Interviewer: A tryptophan sits on a helix at this site, near a phenylalanine and a histidine. The target is a MarR family DNA-binding transcriptional regulator from Streptomyces.

Target sequence: MSDPAPATPSTDADLMFLLSWSNHALASEMAANLADLGISPRAHCVLHEARHGELTQTQIATAIGLDKTTMVVLTDRLEKDGLAERTPSPSDRRVKILTLTDKGRRLLRRSQEVVDRTHRDVLESLPAELRAPFVEALTLLVGGRLSTFAPSEQPPRRRSARR

Starting binder, a 78-residue minibinder: PPDPFSPEGKQAFYEYLEILKKAELFYQFAAQFYEDPDFDAEDFQEMVETAQEMGLSEEIFKKIIREAGPKISSYLDQ

Modelled complex:
């Protein structure tokens, strides 16, 4: 692991494969680890983004990369479960701010512990000298060379709604 | 699970990712119907046809429809 990359990986290294597999495996483990709390990784991300009570539903959807329709469904479920509320913004009453209930804050603390433990366990499976450089390299890529991408493929549109 | 460093394992994983991508796109499509009070059999047929055009498996289609609520999911047995 401390050696330079072997001669083979420069042409046979499949970064897309390595990143895709790692992301899928991590996401699968995160979902399994959060399941005991009864929430999905997406629900955790919404609770986390709403923790300061400063963001609209739309702003949270943008921050976590979720489409507006799916965000509405998720937010409705969080309200039904007593985890979050939509309240009018003090600065514009037409705008709704997503805020956490006390129950939502308690769940977020527990889910954040699960998230942190999952990340720690993954990083600790690496040699200690690789842990920080691995995170730093990904951070630099996301903030630089890989900071933008083409728009995602859009879902099919419904043919027409009747009124 | 497939060996991630064999050609067969890589191919199987990429095929699996394509299935997940289709499922996500169909889920977003289906969400467009959730709030329609006038949802009817023609709307459900559109969902069936769209899933077929996308190459979505019947099993994944049914799983997504079951999560869409009782009004929409009631069409699965018709």
């Amino acid at each position: 692991m401390s050696d330079p990359a072997p001669a083979t990986p420069s042409t046979d290294a499949d970064l897309m494969f390595l990143l895709s597999w790692s992301n899928h495996a991590l996401a699968s483990e995160m979902a399994a680890n959060l399941a005991d709390l009864g929430i999905s990784p997406r629900a955790h991300c919404v609770l986390h983004e709403a923790r300061h009570g400063e963001l609209t539903q739309t702003q949270i959807a943008t921050a976590i990369g979720l489409d507006k329709t799916t965000m509405v469904v998720l937010t409705d479920r969080l309200e039904k479960d007593g985890l979050a509320e939509r309240t009018p913004s003090p600065s514009d009453r037409r705008v709704k701010i997503l805020t956490l209930t006390d129950k939502g804050r308690r769940l977020l603390r527990r889910s954040q512990e699960v998230v942190d433990r999952t990340h720690r366990d993954v990083l600790e499976s690496l040699p200690a000298e690789l842990r920080a450089p691995f995170v730093e390299a990904l951070t630099l890529l996301v903030g630089g060379r890989l900071s933008t991408f083409a728009p995602s493929e859009q879902p099919p549109r419904r043919r027409s709604a009747r009124r | 699970p497939p060996d991630p460093f064999s050609p067969e394992g890589k191919q199987a994983f990429y095929e699996y990712l394509e299935i997940l991508k289709k499922a996500e796109l169909f889920y977003q499509f289906a969400a467009q119907f959730y709030e329609d009070p006038d949802f009817d059999a023609e709307d459900f047929q559109e969902m069936v046809e769209t899933a077929q055009e996308m190459g979505l498996s019947e099993e994944i289609f049914k799983k997504i429809i079951r999560e869409a609520g009782p009004k929409i999911s009631s069409y699965l047995d018709q």

Designer: That tryptophan is the target's W21. The site also includes a helical patch around V73 and a tail rich in proline and arginine. Every structure and outcome here is a model's prediction, plausible but unconfirmed by measurement.

Interviewer: Up, down or flat: how does changing the binder's P to K at position 4 and F to N at position 33 affect binding?

Designer: Up, in the prediction, so this becomes the running best. In a loop, K4 lies against the target's F17 and W21, as proline does. On helix 1, N33 keeps phenylalanine's contact with the target's R158 and adds a hydrogen bond, which may help.

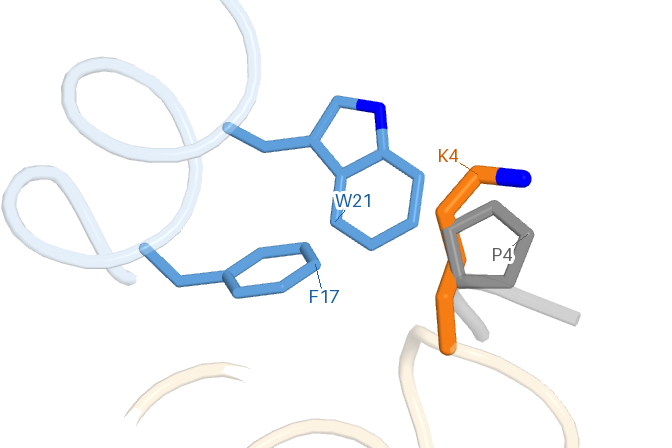
P to K at position 4 beside the target's F17 and W21, with the old side chain gray, the new orange and target residues blue. These views use one predicted model apiece and draw its polar contacts as dashes; the text follows the consensus of the predictions, so the two can differ.

Interviewer: Do F to L at position 13 and Q to R at position 28 gain affinity?

Designer: No, predicted affinity falls sharply. Both are on helix 1. The smaller leucine still meets the target's F17, S20 and W21 but misses H24. Arginine adds a salt bridge to the target's D67, apparently without compensating.

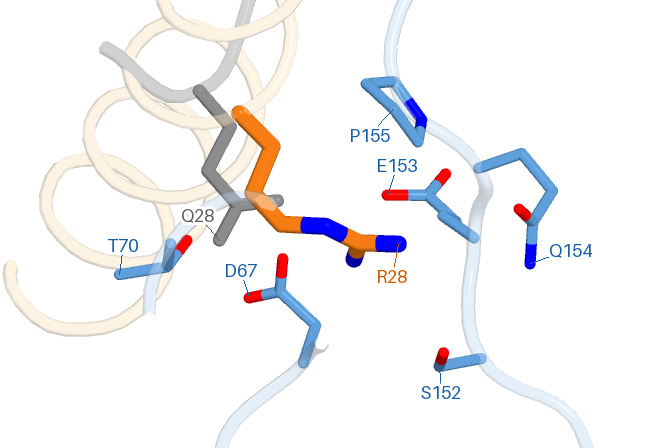
Q to R at position 28, near the target's D67 and P155.

Interviewer: What's the verdict on F to L at position 13 with Y to E at position 27?

Designer: Unfavourable, with weaker predicted binding. On helix 1, tyrosine only grazes the target's T70 and V73, and glutamate finds no lasting partner here. Leucine again misses the target's H24, making it the common suspect.

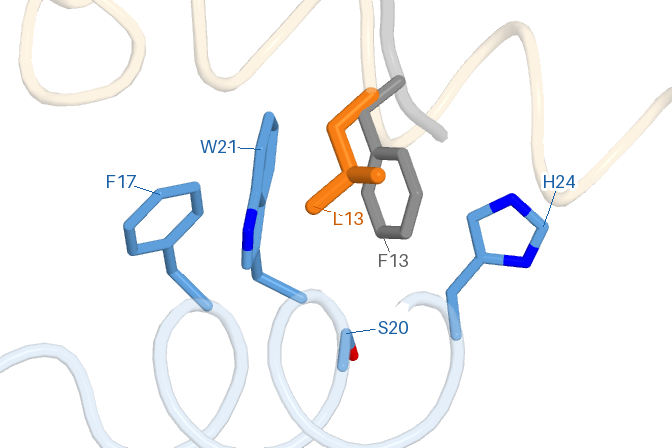
F to L at position 13, with the target's F17, S20, W21 and H24.

Interviewer: Are N to D at position 33 and E to W at position 46 tolerated?

Designer: No, modelled affinity drops. Aspartate trades a hydrogen bond to the target's R158 for a salt bridge. On helix 2, tryptophan rests against the target's R159 but loses glutamate's salt bridge and backbone hydrogen bond there, probably a poor exchange.

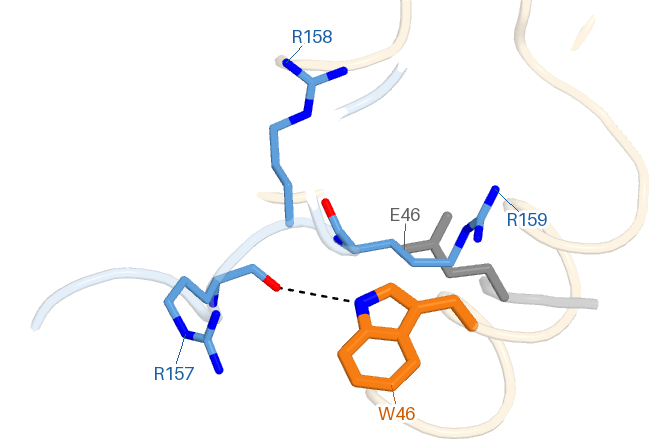
E to W at position 46, beside the target's R157, R158 and R159.

Interviewer: Up, down or flat for Q to N at position 28 and Q to D at position 32?

Designer: Roughly flat in the model, so the running best stays. N28 leaves the target's D67 and P155 for T69 and V73, and hydrogen-bonds to T70. Also on helix 1, the shorter D32 loses glutamine's hold on the target's tail. Gains and losses may cancel.

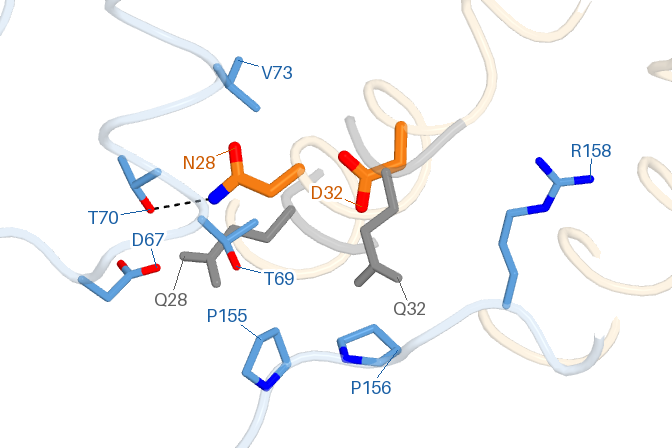
Q to N at position 28 and Q to D at position 32, near the target's T70, P156 and R158.

Interviewer: Do K to F at position 4 and E to R at position 46 raise affinity?

Designer: No, they are predicted to reduce it. Phenylalanine meets the same target rings as lysine. Arginine replaces a salt bridge with a like charge beside the target's R159, so repulsion is a likely cause.

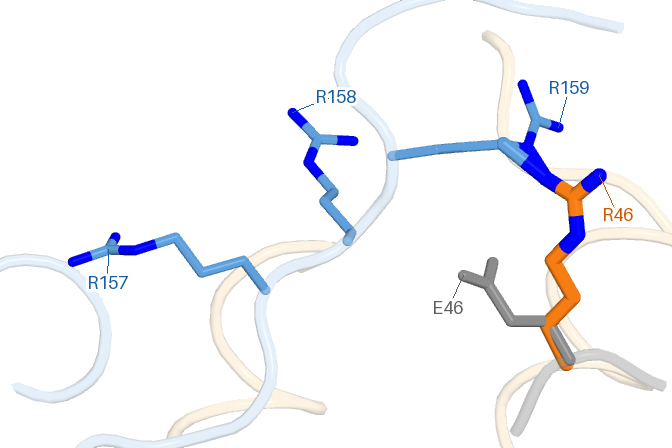
E to R at position 46, with the target's R157, R158 and R159.

Interviewer: And the verdict on Y to E at both positions 16 and 27?

Designer: Favourable: predicted binding improves, and both changes carry forward. On helix 1, E16 keeps tyrosine's hydrogen bond to the target's H24, though not its packing. This time E27 forms a salt bridge with the target's R42. That may explain the gain, but the earlier variant shows that glutamate doesn't guarantee the bridge.

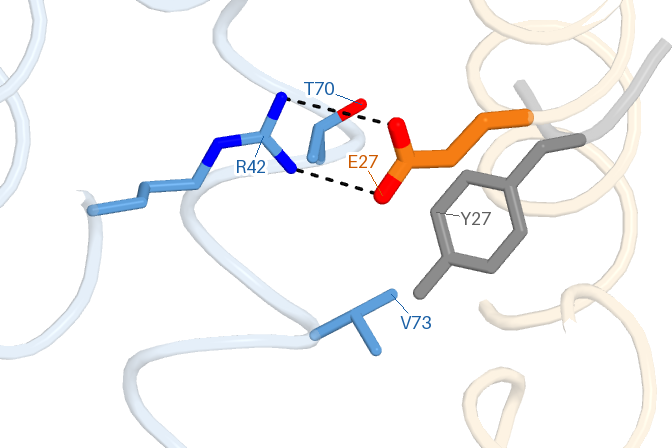
Y to E at position 27, with the target's R42, T70 and V73.

Interviewer: Does the binder tolerate E to K at both positions 27 and 67?

Designer: No, it loses predicted affinity. K27 cannot pair with the target's positive R42. On helix 3, the binder's E67 only brushes the target's V73 and R77, and lysine makes no stable contact. The binder's Y34 also lets go of the target's V72 and D76.

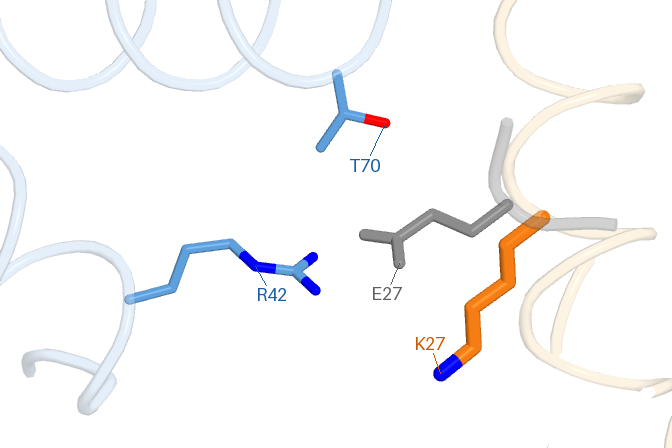
E to K at position 27, near the target's R42 and T70.

Interviewer: Which way does binding go with K to I at position 10 and E to N at position 67?

Designer: Far down, the model says. On helix 1, isoleucine still touches the target's F17 but cannot make lysine's salt bridge to D14. N67 finds no partner, and the binder's E27 loses its bridge too. Both lost charge pairs plausibly contribute.

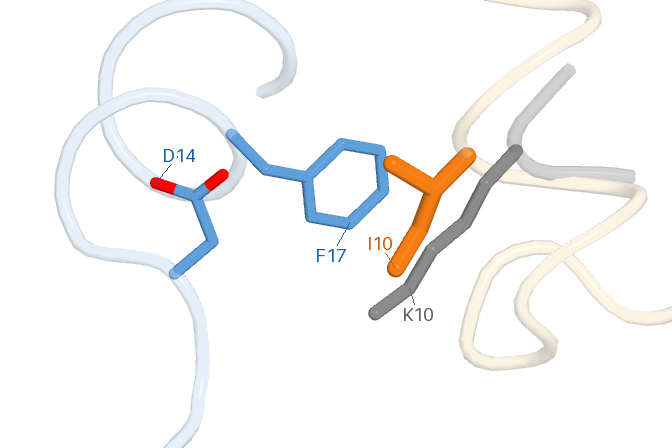
K to I at position 10, beside the target's D14 and F17.

Interviewer: Is there an affinity gain from F to M at position 29 and E to Q at position 42?

Designer: No, computed affinity declines. The binder's F29, on helix 1, lies against the target's P156, R157 and R158, while flexible methionine holds none of them. Position 42, on helix 2, has no lasting contact either way, so I suspect the missing ring.

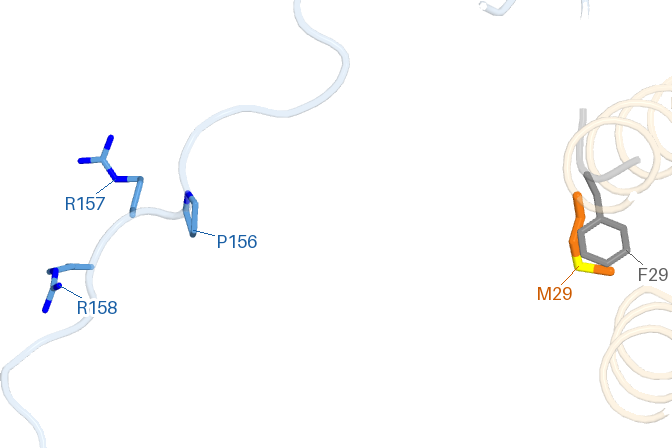
F to M at position 29, with the target's P156, R157 and R158.

Interviewer: How do you judge F to Y at position 13 with Q to A at position 32?

Designer: Very unfavourable, with much weaker predicted binding. Tyrosine gains hydrogen bonds to the target's S20 and the backbone there but, like leucine, loses H24. Alanine gives up glutamine's bond to the target's P156 backbone and most contact with R158. Either could contribute.

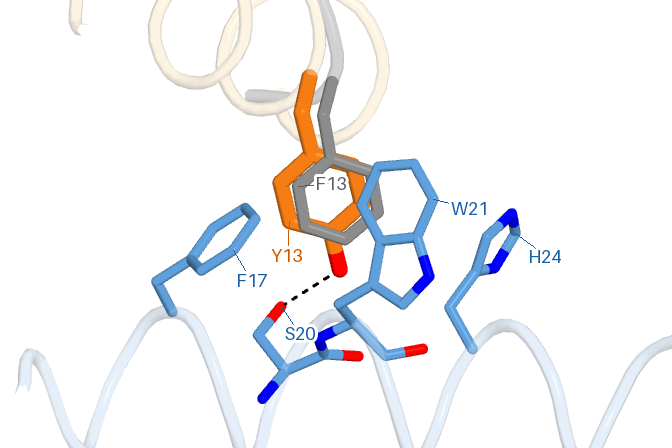
F to Y at position 13, among the target's F17, S20, W21 and H24.

Interviewer: Does affinity survive K to R at position 21 and F to G at position 29?

Designer: Not fully: the model expects a loss. On helix 1, arginine turns a glancing contact with the target's E153 into a salt bridge. Glycine, though, leaves the target's tail almost unsupported at that spot and may loosen the binder's helix.

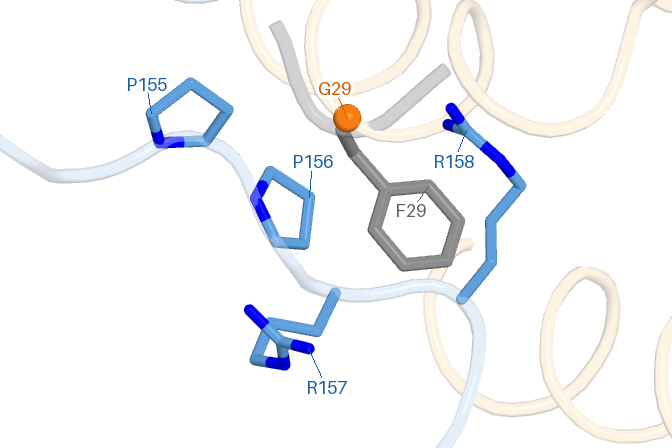
F to G at position 29, near the target's P155, P156, R157 and R158.

Interviewer: Up, down or flat for E to Q at position 35 and A to M at position 68?

Designer: Up, as predicted, giving a new running best. Q35 on helix 1 settles against the target's V72, and the longer M68 on helix 3 against V73. The old residues hardly reach these valines, so fuller hydrophobic contact probably helps. The binder's E67 also gains a backbone hydrogen bond with the target's R77.

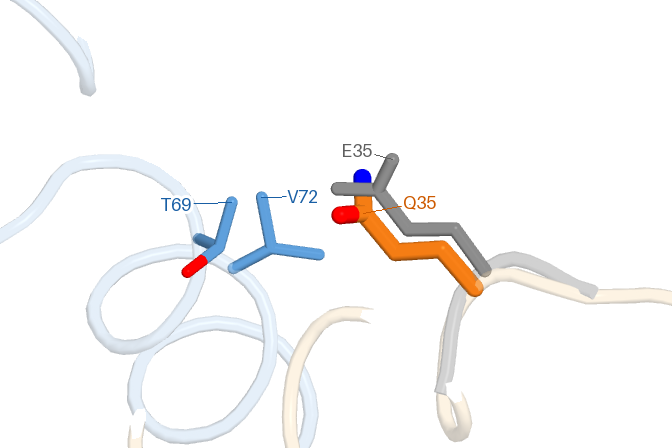
E to Q at position 35, beside the target's T69 and V72.

Interviewer: Do L to Q at position 25 and E to R at position 67 improve affinity?

Designer: No, modelled affinity drops steeply. Leucine on helix 1 nestles against the target's E153 and P155, whereas polar glutamine only skims the tail. R67 loses the bond with the target's R77, perhaps through repulsion, and the binder's E27 again loses its salt bridge.

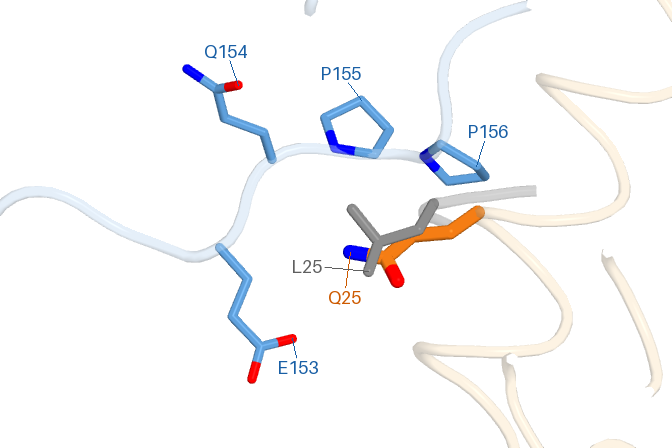
L to Q at position 25, with the target's E153, Q154, P155 and P156.

Interviewer: What's the verdict on Q to E at position 28 and M to L at position 54?

Designer: Neutral: predicted binding is about the same, and neither is kept. Glutamate retains contact with the target's D67 and P155, despite sharing D67's charge. On helix 2, leucine loses most of methionine's contact with the target's P156. The binder's Q32 regains a bond to that proline's backbone, possibly compensating.

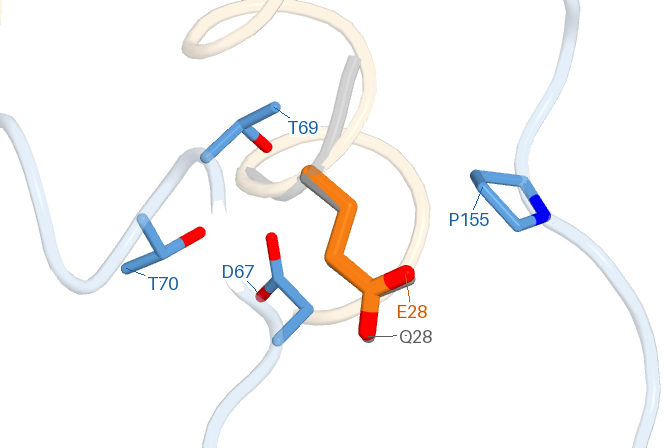
Q to E at position 28, near the target's D67, T69, T70 and P155.

Interviewer: Which design is best overall?

Designer: The one carrying K4, E16, E27, N33, Q35 and M68. It is predicted to bind far better than the start, with a confidently modelled interface.

Final sequence: PPDKFSPEGKQAFYEELEILKKAELFEQFAAQNYQDPDFDAEDFQEMVETAQEMGLSEEIFKKIIREMGPKISSYLDQ

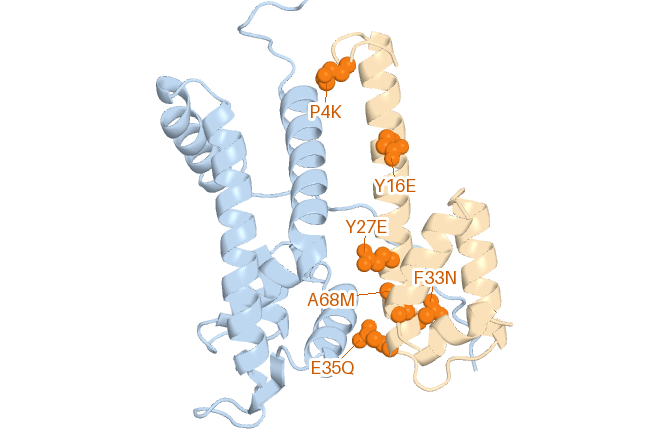
The final complex, with the target pale blue, the binder pale orange and changed side chains as orange spheres.

Interviewer: What does this target want from a binder?

Designer: Changes come in pairs, so individual roles are inferred. The predictions favour phenylalanine at binder position 13, spanning the target's F17 to H24, and leucine at 25 and phenylalanine at 29 against the tail's prolines. They favour glutamine at 35 and methionine at 68 over the target's valines.

They also favour complementary charges: the binder's K10 with the target's D14, E27 with R42, and E46 with R159. Asparagine at 33 suits the target's R158, and glutamate is best kept at 67. Position 28 accepts asparagine or glutamate in the pairings tried.

They disfavour positive side chains facing the target's arginines, and giving up close packing at 13, 25 or 29, even when a new hydrogen bond or salt bridge comes with it.